Side-chain changes in a minibinder against ribosomal protein uL22

How do you hold on to a protein surface where greasy side chains, charges and exposed backbone lie side by side? A binder must displace water there while giving the polar groups it covers something in return. Our target is the large ribosomal subunit protein uL22 of Campylobacter fetus subsp. fetus, and our binder is a helical protein of 86 residues. Every structure and every effect on binding here is computed, not measured.

The target: MSRAIIKFIRLSPTKARLIADEVQGMNAELALASLSFMPNRGAKYIASAISSAVANGGFEPEEVVVKSCRVDAGPVLKRFRPRARGSASRIRKPTSHILVEVSKPESKEA

The starting binder, our first working design: SDEELERKYGKDKEKNKLVYKFIRYAKEKGLKTKKGRREYRRESKKMKKVIKRVLKKNEGLSEKERDRNLRKIYFFKMFMREVDKQ

In silico complex, binder last:
Amino acid sequence: MSRAIIKFIRLSPTKARLIADEVQGMNAELALASLSFMPNRGAKYIASAISSAVANGGFEPEEVVVKSCRVDAGPVLKRFRPRARGSASRIRKPTSHILVEVSKPESKEA
Amino acid sequence: SDEELERKYGKDKEKNKLVYKFIRYAKEKGLKTKKGRREYRRESKKMKKVIKRVLKKNEGLSEKERDRNLRKIYFFKMFMREVDKQ
């Protein structure tokens, strides 16, 4: 089993979890190909995390599955936008941390 | 087999609706430009190779992993087939 963490992704945990659920349990090569089809910034981050986890273990993507793609909430980035009359409004930019674990797939039961 | 995939996964109305929305979106936005069509052809070639490799290995996997892979493969095959009809 090998893993990678990507931190401080500018993507809400809710959106990140939707993508994580789509790739959970998939062959890693299939997951990477699937994510490259998606016109989604979040898919790019998760694909990068999968690639890193595979590389860290010295695997080829076709040999392993996405065993776990877990999303933790990161800091919420707060930004004040100045306004013409001196008042400010808050802008909240959620972030996420993504932990990917890959391993050899489960074999058929003997 | 393509026929077994269709039987098993072709009745998922909610997923089929989602895939058809993606087909429509692709035709309206990505495939209207020369660049978008070129990228689609490149990506679909890659996906076809990946599908072959996954199918070859899939028989030795647990049922849960097989099902997850096959469902995704079916929907990508359907996507590419419908886009290629154009």

Round 1. We begin with M47S/G60R in binder helix 3, where Met47 rests on target Ala33 and Phe37, and Gly60 makes a backbone hydrogen bond to target Lys108. Carrying both changes, the binder is predicted to bind far worse than the working design. No reliable pose emerges. Lost nonpolar contact may contribute, but we cannot separate the two changes.

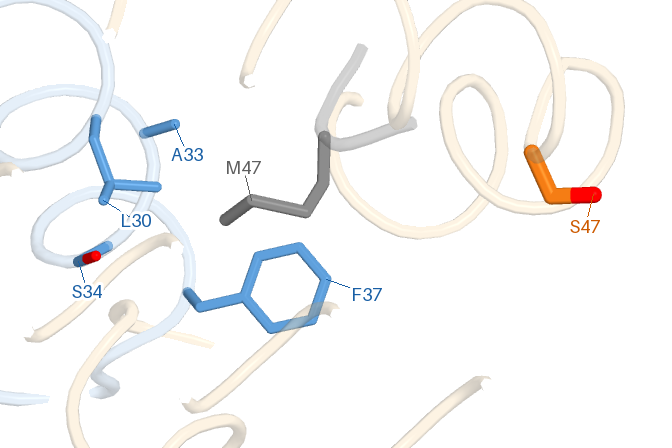
M47S overlaid on the earlier pose, with the old side chain gray, the new one orange, and target Leu30, Ala33, Ser34 and Phe37 blue. Here and below, any dashes link polar atoms that lie close in one sampled model; the text counts only contacts that most of the models share.

Round 2. M47I alone replaces that methionine over target Ala33 and Phe37. In the prediction, this seems to hurt binding. Isoleucine touches both residues, but binder Glu65 loses its salt bridge to target Lys67, and target Leu30 trades binder Asn69 for Phe76. Perhaps the branched side chain seats the helices differently.

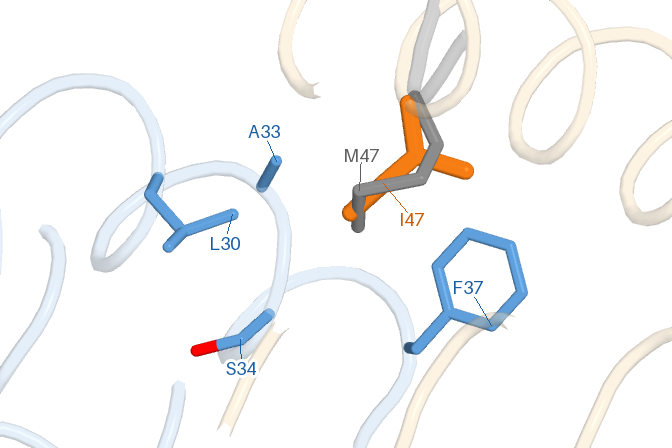
M47I beside target Leu30, Ala33, Ser34 and Phe37.

Round 3. V50H changes a helix 3 valine lying against target Glu29 and Leu30. The variant shows sharply reduced predicted binding. It cannot be placed with confidence; the larger, more polar ring probably fits poorly in valine's space.

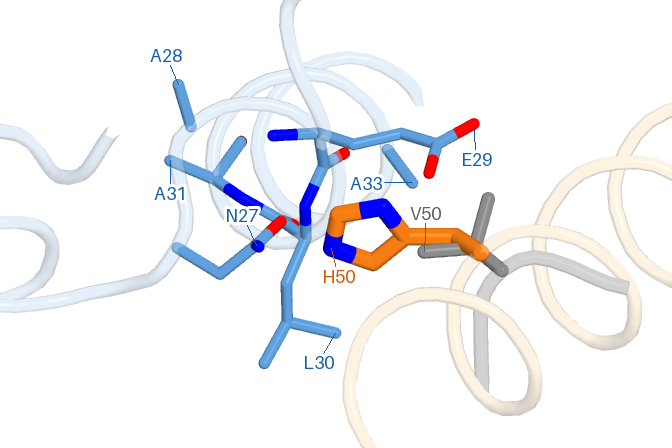
V50H overlaid on the earlier pose, near target Glu29, Leu30 and Ala33.

Round 4. R68E takes us to binder helix 4, where Arg68 hydrogen-bonds to the backbone of target Asp21 and Gln24 and leans on Gln24 and Gly25. Once it is introduced, the modelled interaction weakens. The pose is uncertain, but glutamate cannot donate those hydrogen bonds, and target Asp21 and Glu22 may repel it.

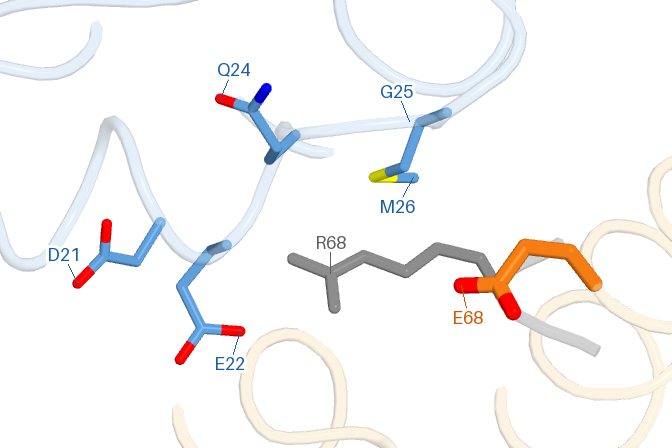
R68E beside target Asp21, Glu22, Gln24 and Gly25.

Round 5. R68K replaces the same arginine along the same target backbone. With lysine, the binder is predicted to bind better, and this becomes the working design. Lys68 keeps the bond to target Asp21 and the contact with Gly25. A positive hydrogen-bond donor seems to suit this spot, though the contacts do not explain lysine's advantage.

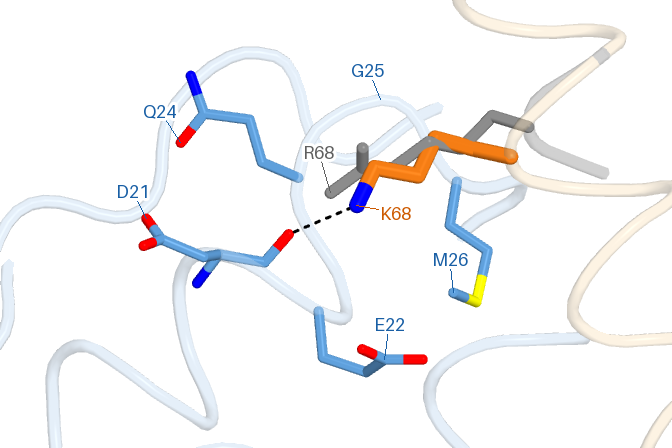
R68K beside target Asp21, Glu22, Gln24 and Gly25.

Round 6. K68G/N69S changes that lysine and its neighbour Asn69, which bonds to the backbone of target Asn27 and touches Leu30. The pair seems to hurt predicted binding badly. No dependable pose results; plausibly, neither short replacement reaches the target backbone, and glycine may loosen the helix.

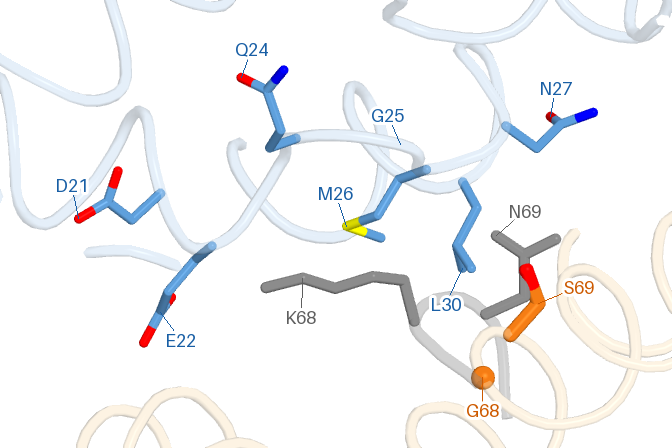
K68G/N69S with target Asp21, Gly25, Asn27 and Leu30.

Round 7. A26Y/F76M alters binder Ala26, in helix 2 and without a consistent target contact, and Phe76, in helix 4 against target Ser34 and Phe37. The variant shows improved predicted binding, so both changes join R68K in the working design. Binder Tyr26 hydrogen-bonds to the backbone of target Phe37, while Met76 keeps the old ring's partners. Binder Met47 and Ile73 also pick up target Leu30, and Lys68 bonds to the backbone of target Gln24. Tyrosine's reach, methionine's flexibility or both could be responsible.

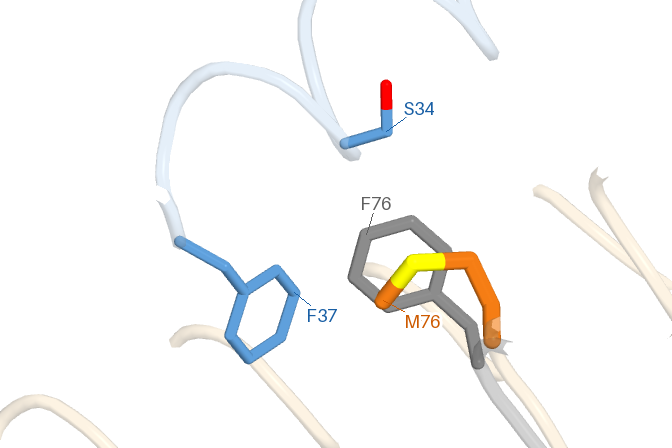
F76M beside target Ser34 and Phe37.

Round 8. Next is E65L/R66W in helix 4. Binder Glu65 pairs with target Lys67, touches Val65 and Pro105, and bonds to the Glu106 backbone; binder Arg66 only grazes target Lys108. Once both changes are in, the modelled interaction weakens greatly. There is no trustworthy pose, and two hydrophobic residues may be ill suited to this charged edge.

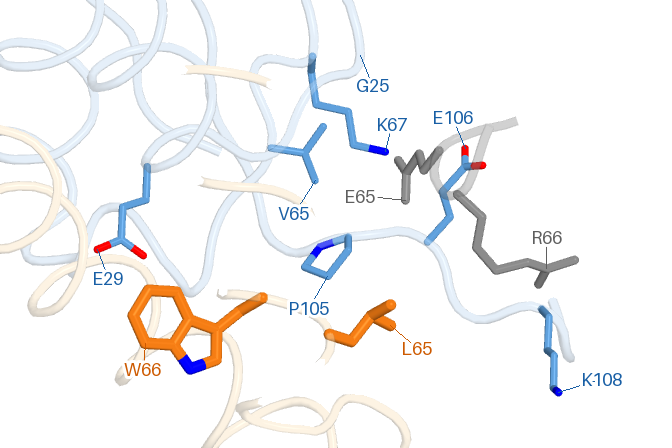
E65L/R66W overlaid on the earlier pose, near target Lys67, Pro105, Glu106 and Lys108.

Round 9. E43Q/E65Q neutralizes that same Glu65 and binder Glu43, which hydrogen-bonds to target Ser36 and touches Phe37. Carrying the two amides, the binder is predicted to bind much like the working design, which we keep. Gln43 bonds to the target backbone at Ser36, and Gln65 at Glu106. The salt bridge to target Lys67 goes, perhaps offset by less repulsion from Glu106.

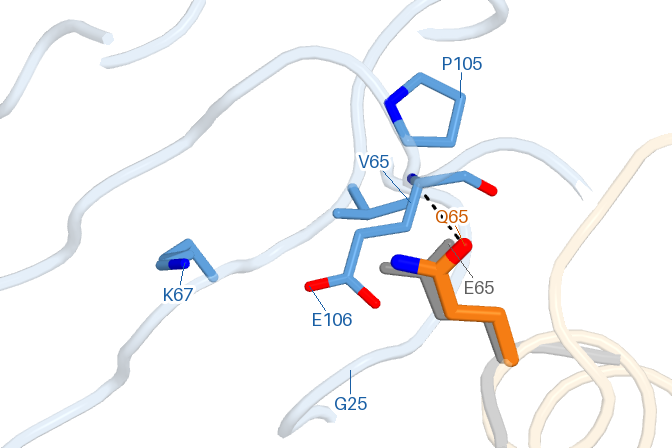
E65Q beside target Lys67, Pro105 and Glu106.

Round 10. F22L changes a helix 2 ring that lies on target Met38 and Pro39 in the working design. This seems to hurt predicted binding severely. No clear pose is found; leucine, though hydrophobic, may lack the broad face needed to cover this loop.

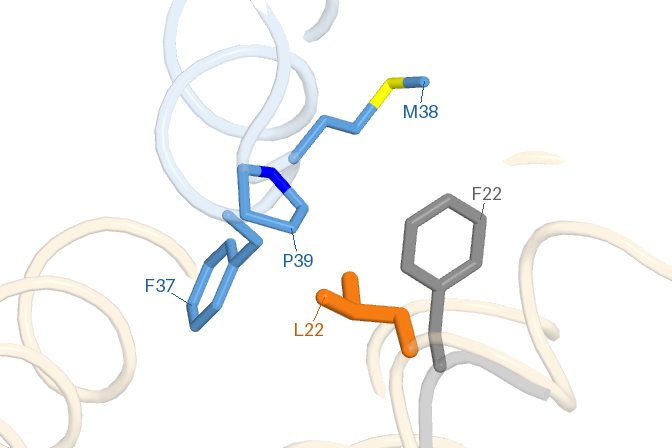
F22L overlaid on the earlier pose, near target Phe37, Met38 and Pro39.

Round 11. K72I replaces a helix 4 lysine that pairs with target Glu22 and stretches across Met26, Leu30 and Ser34. The variant shows reduced computed binding. Isoleucine retains target Met26 and Leu30, while binder Arg71 takes over the salt bridge. Lysine probably serves better by supplying both hydrocarbon and charge.

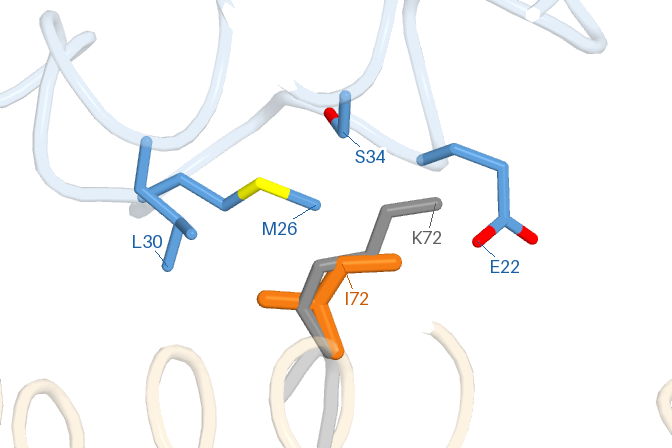
K72I beside target Glu22, Met26, Leu30 and Ser34.

Round 12. R53A/I73M changes binder Arg53, salt-bridged to target Glu29, and Ile73, which sits on target Leu30. With this pair, the binder is expected to bind far worse. Met73 still reaches Leu30, but Ala53 holds nothing steadily. The pose shifts, parting binder Lys15 from target Glu22, and binder Phe22 from target Met38 and Pro39. The arginine may help orient the binder, though neither change is tested alone.

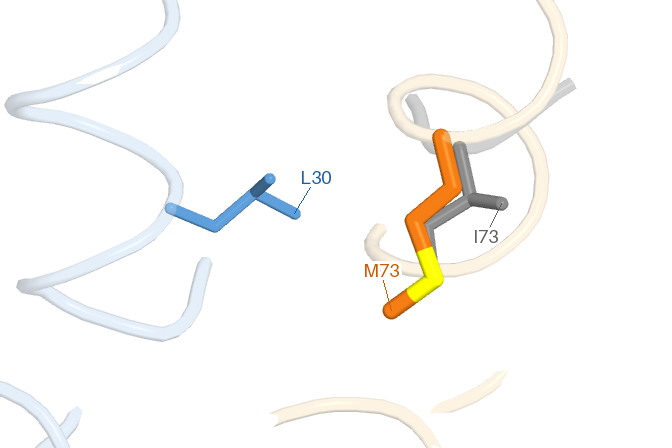
I73M beside target Leu30.

Round 13. M47Y returns to binder Met47, now nestled among target Leu30, Ala33, Ser34 and Phe37. By the calculation, it seems to hurt binding greatly. Tyrosine meets the same residues, but binder Met76 loses target Ser34. As with isoleucine, a less adaptable shape may be the trouble.

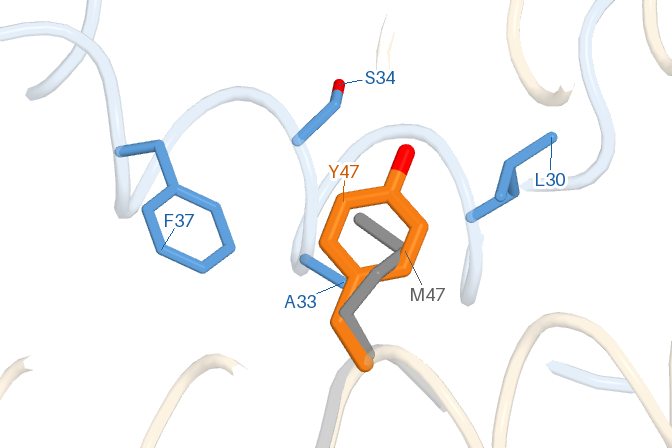
M47Y beside target Leu30, Ala33, Ser34 and Phe37.

Round 14. G60E/S62D alters binder Gly60, which brushes target residues 106 to 108, and loop residue Ser62, bonded backbone to backbone with target Glu106. The variant shows essentially unchanged predicted binding and is not carried forward. Both acids merely skim target Glu106 and Lys108, and binder Glu65 lets go of target Pro105 and Glu106. These backbone bonds may add little overall.

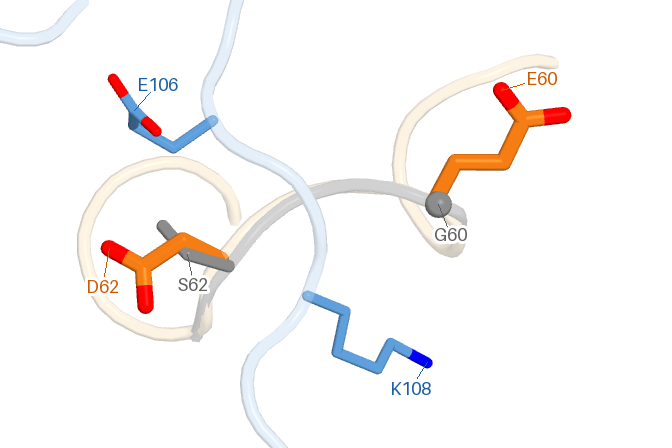
G60E/S62D beside target Glu106 and Lys108.

Round 15. L61S changes the binder loop leucine that rests on target Pro105. Once serine is introduced, the computed interaction weakens drastically. No convincing pose remains, suggesting that nonpolar contact with the proline anchors this end.

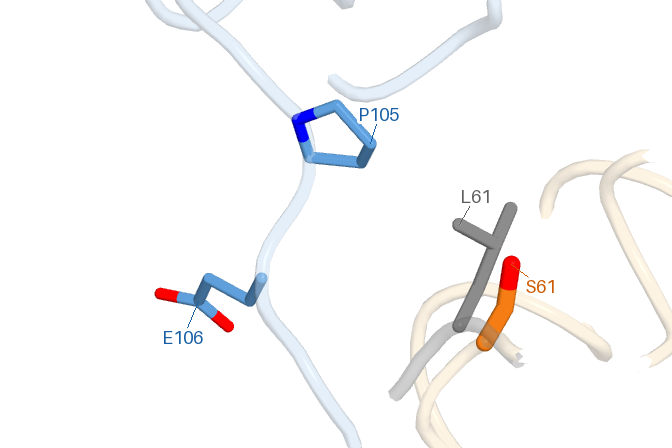
L61S overlaid on the earlier pose, near target Pro105 and Glu106.

Round 16. E59K reverses a helix 3 charge that scarcely reaches target Lys108. Carrying it, the binder is predicted to bind about like the working design, which stays. Lys59 makes no lasting contact, so it probably faces solvent.

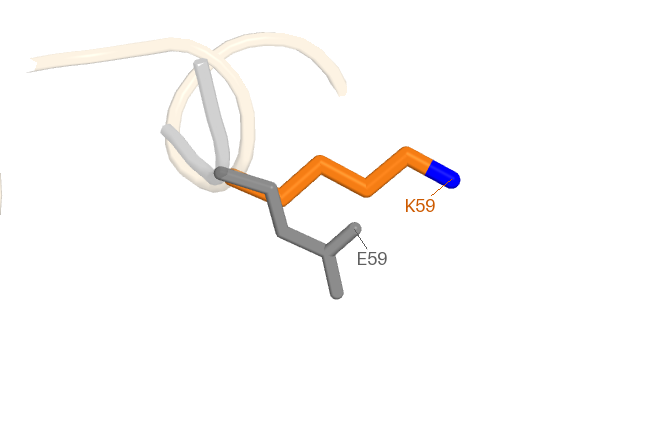
E59K, with no target residue close enough to draw.

Round 17. F79R replaces a helix 4 ring lying against target Phe37. This seems to cost a great deal of predicted binding. Arg79 pairs instead with target Glu22 and the binder moves, its Phe22 leaving target Pro39 and its Val54 leaving target Leu30. The new salt bridge apparently cannot repay the lost packing.

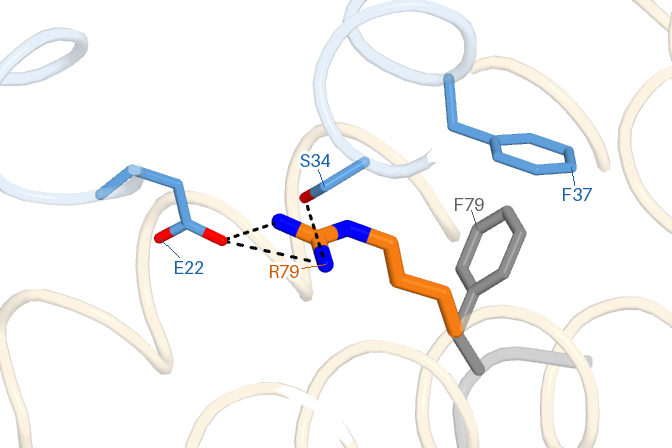
F79R with target Glu22, Ser34 and Phe37.

Round 18. F22K/M47L changes the binder ring over target Met38 and Pro39 and the methionine between target Leu30 and Phe37. The variant shows greatly reduced predicted binding. Its placement is unresolved. Both positions were sensitive on their own, so the new charge, the branching or both may matter.

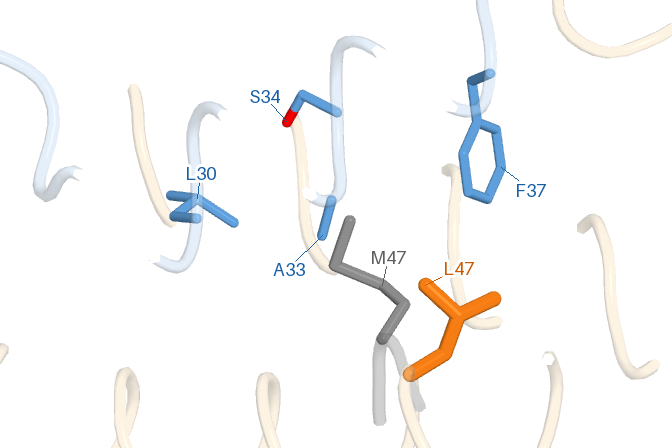
M47L beside target Leu30, Ala33, Ser34 and Phe37.

The best-ranked design of the series carries A26Y/R68K/F76M. Its interface is confidently modelled, and it is predicted to bind far better than the start.

Its sequence: SDEELERKYGKDKEKNKLVYKFIRYYKEKGLKTKKGRREYRRESKKMKKVIKRVLKKNEGLSEKERDKNLRKIYFMKMFMREVDKQ

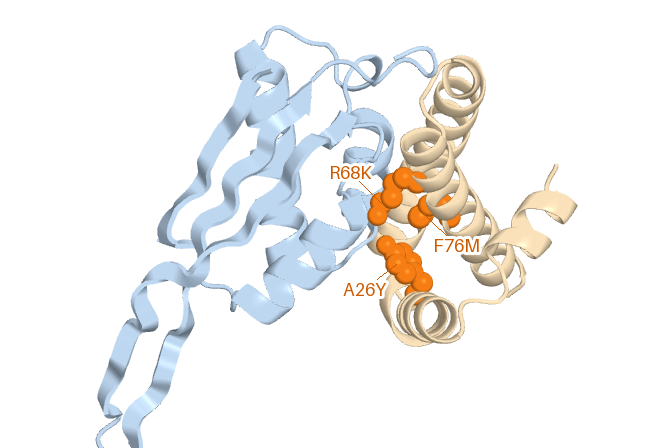
The final complex, with the target pale blue, the binder pale orange, and side chains that differ from the start as orange spheres.

So what does this target want? The predictions favor well-fitted nonpolar cover for its helix from Leu30 to Phe37: flexible methionine at binder position 47, compact valine at 50 and phenylalanine at 79. They also favor binder Met76 together with Tyr26, which reaches the target backbone. On the flanks, binder Phe22 and Leu61 cover target Pro39 and Pro105.

Around that core, they favor lysines at binder positions 68 and 72, facing target Asp21 and Glu22, and, on evidence from paired changes only, keeping binder Arg53, Asn69 and a polar residue at 65. Binder positions 59, 60 and 62 tolerate the charges tried. The things to avoid are an acid at 68, a branched or bulky residue at 47, a smaller side chain at 22, and polar groups at the nonpolar anchors, even when they bring a new salt bridge.